# Designing a nanobody against YceD

The target is YceD, the large ribosomal RNA subunit accumulation protein from Alcaligenaceae, or possibly one domain of it. The site spans several β-strands and neighboring loops and helices. Every structure and every effect on binding described here is computed, not measured.

Target sequence: MHGYPPHIDAIEFARREQEIVGEFNVHRFQRLLEGLPRQPDSSMVQYKLIGSRGLDGSPRLSLSVQANVVLECQRCLGDLGLDIDHQVTLELVRQESELDQDDLEDDDPDAPEKILGSPKFDVGELIEDELILEVPYVPKHEACTVDATVSAEGSADPPEAAQRPSPFAVLGQLKAKSK

Starting nanobody: QVQLVESGGGLVQAGDSLRLSCAASGRTDSTHATGWFRQALGKEREFVAVIKWAFDKTYYTDSVKGRFTISRDNAKNTVYLQMNSLKPEDTAVYYCARYRGSRGGGGYEPDGVAYWGQGTQVTVSS

Residues are numbered sequentially along each chain, without an antibody numbering scheme. Each candidate is made from, and compared with, the current lead, the best design up to that point.

## CDR1 and the target's strands

What does R27->H do in the binder's CDR1? It is predicted to weaken binding. R27 lies against target L55 and forms a salt bridge with target D108, whereas the histidine candidate has no reliable placement. A shorter, mostly neutral side chain probably cannot supply that charge pairing.

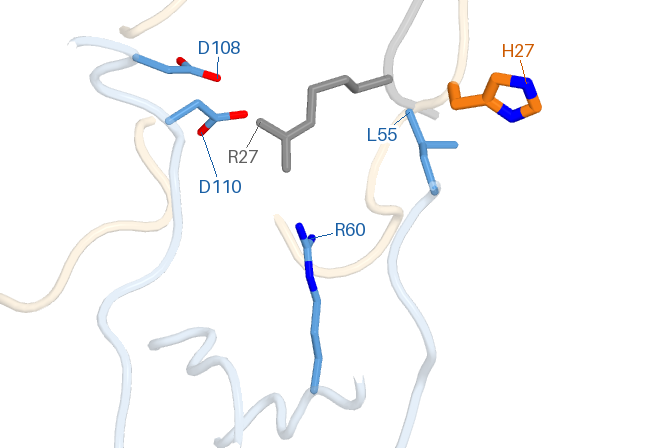
R27->H near target L55, R60, D108 and D110, with the old side chain gray, the new one orange and target residues blue. Only one of the repeated predictions is pictured each time, with dashes for its possible hydrogen bonds; the text follows the consensus of the predictions, so the two can differ.

How does W53->L/G101->N fare? The calculation strongly disfavors it, and finds no dependable pose. Binder W53 covers target K48, I50, S62, L63, S64 and Q87, while G101 makes backbone hydrogen bonds with target T89 and D110. Leucine may be too small for that broad patch, though the asparagine could also be responsible.

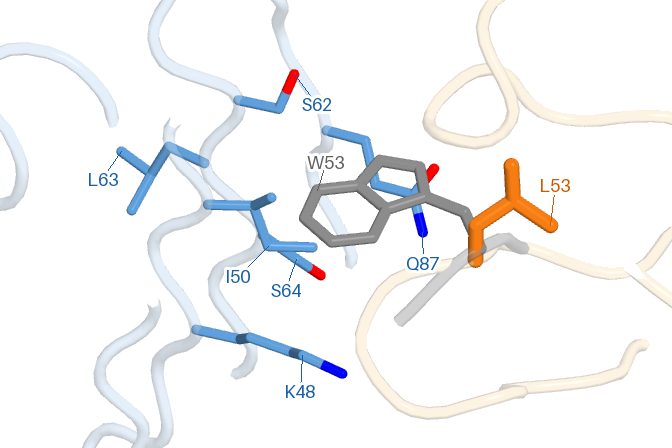
W53->L among target K48, I50, S62, L63, S64 and Q87.

And G101->T/Y108->E, both in CDR3? This pair is predicted to strengthen binding greatly and becomes the current lead. Threonine keeps the backbone bonds and adds a side-chain hydrogen bond and close contact with target D110. The pose shifts, and binder R100 loses its bond to target P109. Binder position 108 has no steady contact before or after, so threonine is the likelier contributor, although the swaps are not separated.

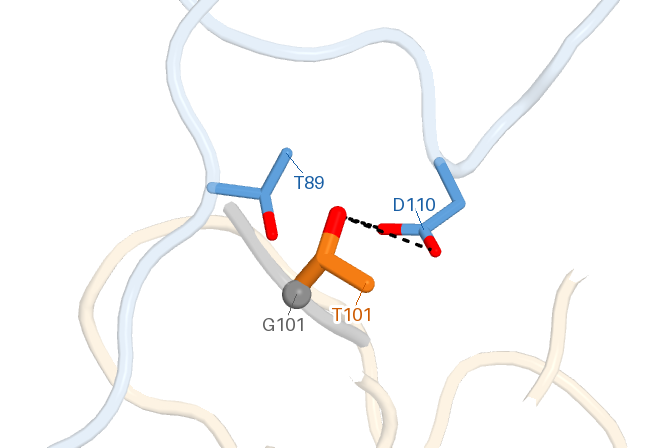
G101->T beside target T89 and D110.

## CDR2 and the surface around target D85

What follows from Y59->N/E108->L? The calculation disfavors the pair. Binder Y59 rests on target D85 and hydrogen-bonds to it, while asparagine, presumably too short, makes no lasting contact. Position 108 stays off the target, and CDR3 contacts gained in the shifted pose apparently do not compensate.

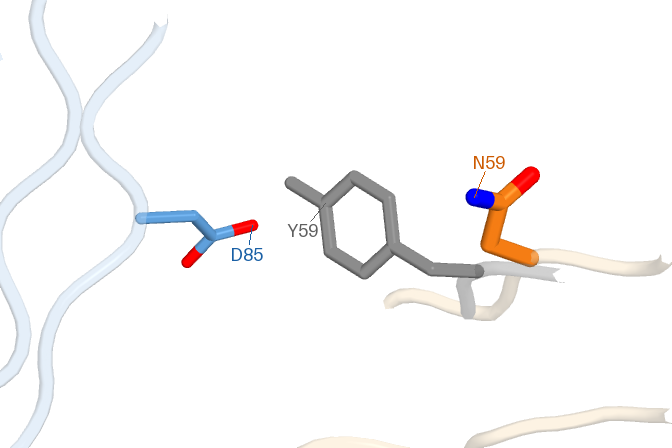
Y59->N near target D85.

Does K57->R matter, given that both residues are positive? It is predicted to be advantageous, and the lead now carries it. Lysine only grazes target D85, but arginine forms a salt bridge with it and lies against target Q66. Its longer reach and flat charged tip probably suit this spot. As the pose adjusts, binder H32 also gains a hydrogen bond to target D110.

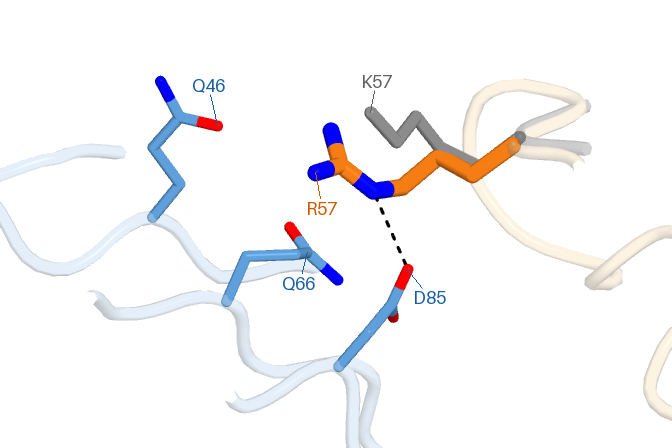
K57->R near target Q46, Q66 and D85.

What about D29->L/F55->G? These swaps are predicted to be very damaging, leaving the binder's position uncertain. Binder D29 only brushes target R60, while F55 sits against target V21 and K48. Glycine removes the ring and loosens the backbone, a plausible cause, though the lost charge at 29 may contribute.

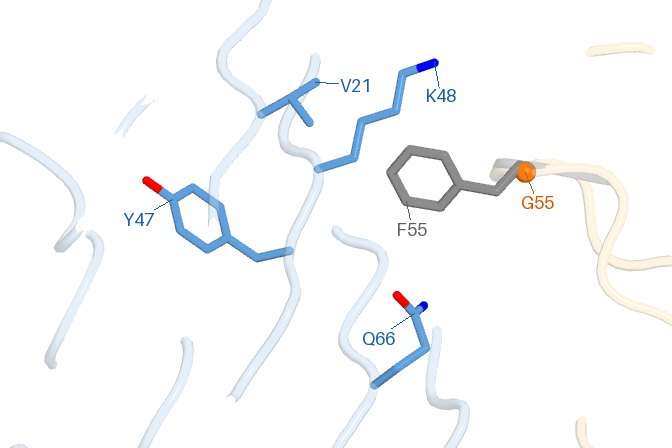
F55->G, laid onto the earlier design's pose, near target V21, Y47, K48 and Q66.

Where does K52->R/T101->Y lead? Predicted binding weakens sharply, and no credible pose emerges. Binder K52 engages target D85 through a salt bridge and a hydrogen bond to its backbone, and T101 fits against target T89 and D110. Both replacements are bulkier, so either might crowd its site.

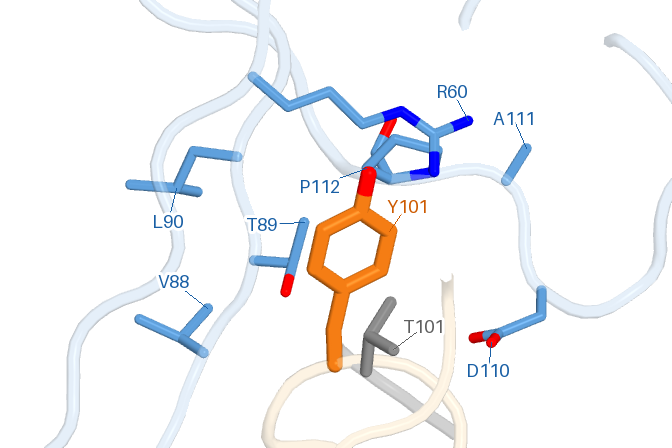
T101->Y, laid onto the earlier design's pose, near target R60, T89 and D110.

## CDR3 and the target's acidic loop

How does the calculation judge A114->S/Y115->F? It heavily disfavors the candidate and cannot place it with confidence. Binder A114 touches target D110, and Y115 hydrogen-bonds to target D108. Phenylalanine lacks the hydroxyl for that bond and serine makes position 114 more polar, but their shares of the effect are unknown.

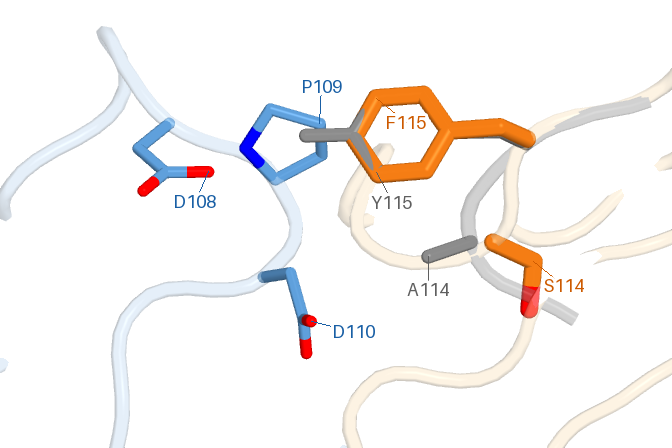
A114->S/Y115->F, laid onto the earlier design's pose, near target D108, P109 and D110.

What happens with R100->Y alone? It is predicted to be severely damaging, with no trustworthy pose. Binder R100 has only marginal contact with target D110, so direct contacts do not explain the result. Its charge may complement the acidic loop, or it may support the shape of CDR3.

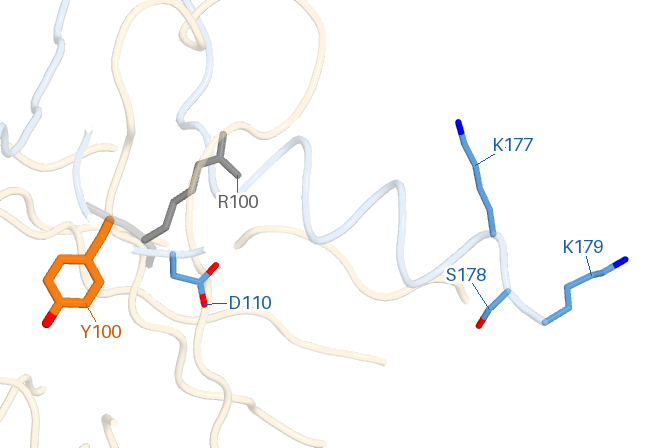
R100->Y near target D110, K177, S178 and K179.

## CDR1 and CDR2 across the site

What comes of F55->M/Y59->W? The pair is predicted to weaken binding. Neither new residue stays in touch with the target, so F55's contacts with target V21 and K48 and Y59's with target D85 disappear. Binder H32 also loses its bond to target D110, although R27 and R98 gain salt bridges to the acidic loop. Being hydrophobic or aromatic seems insufficient without the matching shape.

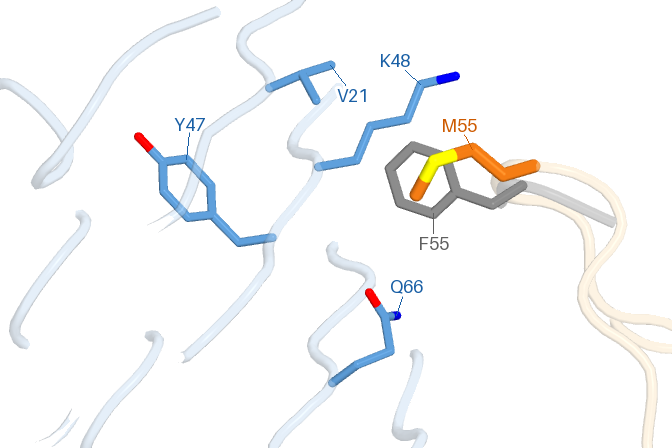
F55->M near target V21, Y47, K48 and Q66.

And H32->R/R57->K? The calculation finds it about equal to the current lead, which stays. Binder R32 replaces a hydrogen bond to target D110 with a salt bridge, while K57 gives up arginine's hold on target D85 and Q66. Since arginine at 57 was favored on its own, a gain at 32 may be offsetting a loss there.

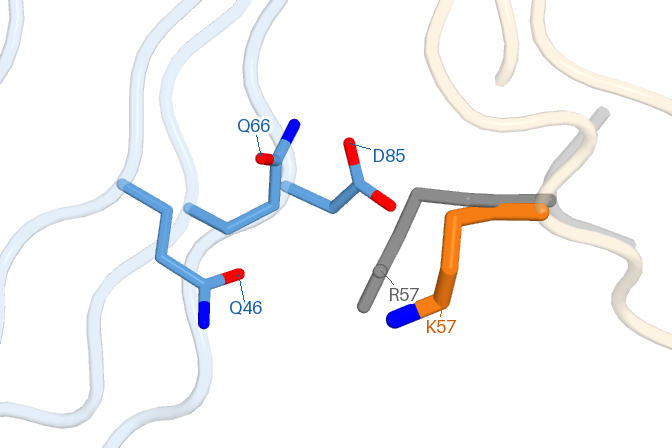
R57->K near target Q46, Q66 and D85.

What is the effect of T31->Y/A33->N? The calculation favors it, making it the current lead. Tyrosine extends threonine's contact with target S62 to the hydrophobic I50. Asparagine hydrogen-bonds to target Q87, which alanine hardly reaches. Both plausibly fill unused space, though neither is tested alone.

The pose also moves, bringing binder D29 against target G54 and L55, with a hydrogen bond to the L55 backbone. In exchange, binder H32 and W53 lose hydrogen bonds to target D110 and Q87 respectively, and K52 loses its salt bridge to target D85.

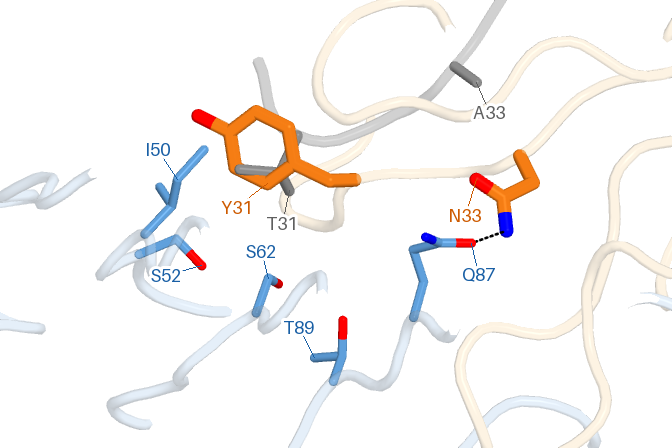
T31->Y/A33->N near target I50, S52, S62, Q87 and T89.

## CDR3 and its surroundings

How does T101->K compare? It is predicted to be tolerated, with no clear gain, so threonine stays. Lysine preserves the backbone bonds to target T89 and D110 but loses the side-chain hydrogen bond and approaches the like-charged target R60. Binder D29 lets go of its loop, while A114 and Y115 gain contacts. The retained backbone pairing may explain the tolerance.

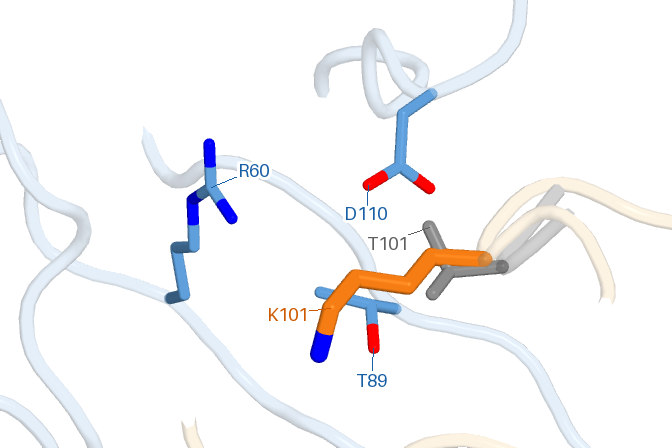
T101->K near target R60, T89 and D110.

What does Y115->K change? Predicted binding is essentially unchanged, and the swap is not kept. In this lead, binder Y115 merely skims target D108 and P109, and lysine makes no stable contact, so there is probably little to lose. This cautions against blaming the earlier A114->S/Y115->F result on the hydroxyl alone, although the lead has changed since.

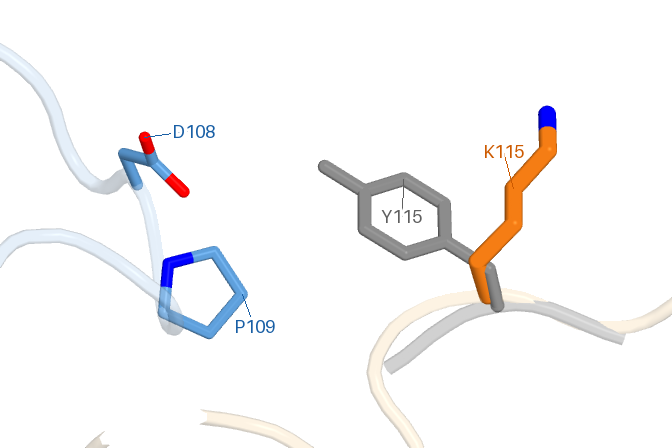
Y115->K near target D108 and P109.

How does A54->G/S102->Y turn out? It is disfavored by the calculation. Glycine trades alanine's contact with target K48 for a backbone hydrogen bond. Binder S102 lightly touches target Q87, V88 and D110, while tyrosine finds no steady partner. The pose shifts, giving binder F55 new contacts but detaching D29 from target G54 and L55. Either swap could be responsible.

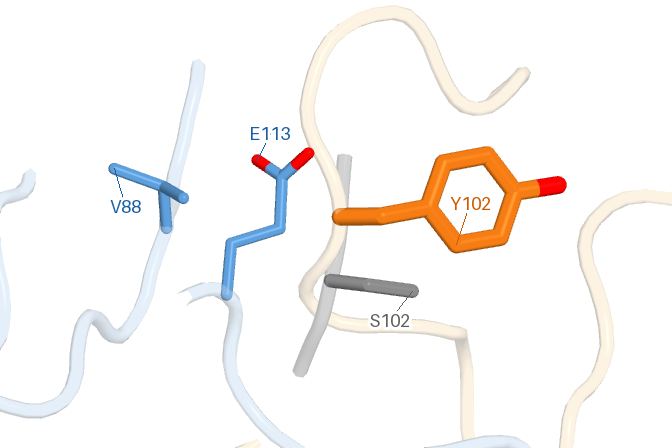
S102->Y near target V88 and E113.

## What this target wants

The best design carries T31->Y/A33->N/K57->R/G101->T/Y108->E. The calculation strongly favors it over the start and models its interface with confidence.

Final nanobody: QVQLVESGGGLVQAGDSLRLSCAASGRTDSYHNTGWFRQALGKEREFVAVIKWAFDRTYYTDSVKGRFTISRDNAKNTVYLQMNSLKPEDTAVYYCARYRTSRGGGGEEPDGVAYWGQGTQVTVSS

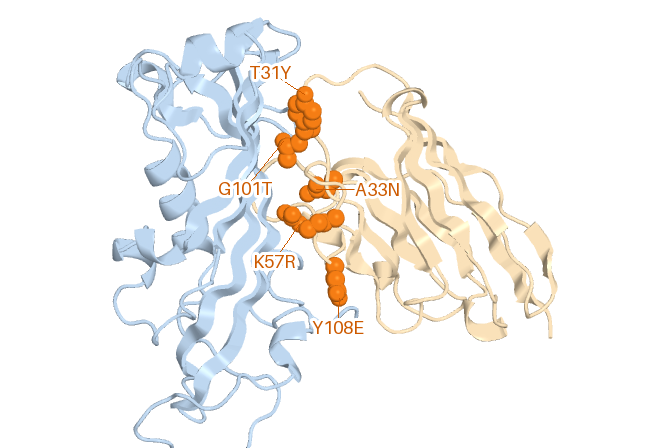
The final complex, with the target pale blue, the binder pale orange and side chains that differ from the start as orange spheres.

On the target's strands, the predictions favor aromatic cover: binder W53 over the patch around I50 and S62, Y31 beside it, and F55 against V21, Y47 and K48. Nearby polar groups suit hydrogen-bonding partners, with binder N33 and K52 at target Q87, and R57 and Y59 at target D85. Arginine at 57 is the one gain isolated by a single swap.

In CDR3, the favored design pairs the backbone of position 101 with target T89, with threonine also bonding to target D110, though lysine is tolerated. Binder R103, never varied, forms salt bridges with target E113 and E130. Position 115 accepts lysine in this design.

The predictions argue against R100->Y and, at least in the starting design, R27->H. They also discourage shrinking W53, replacing F55 or Y59, and putting tyrosine at 101 or 102, although each of those warnings rests on paired swaps.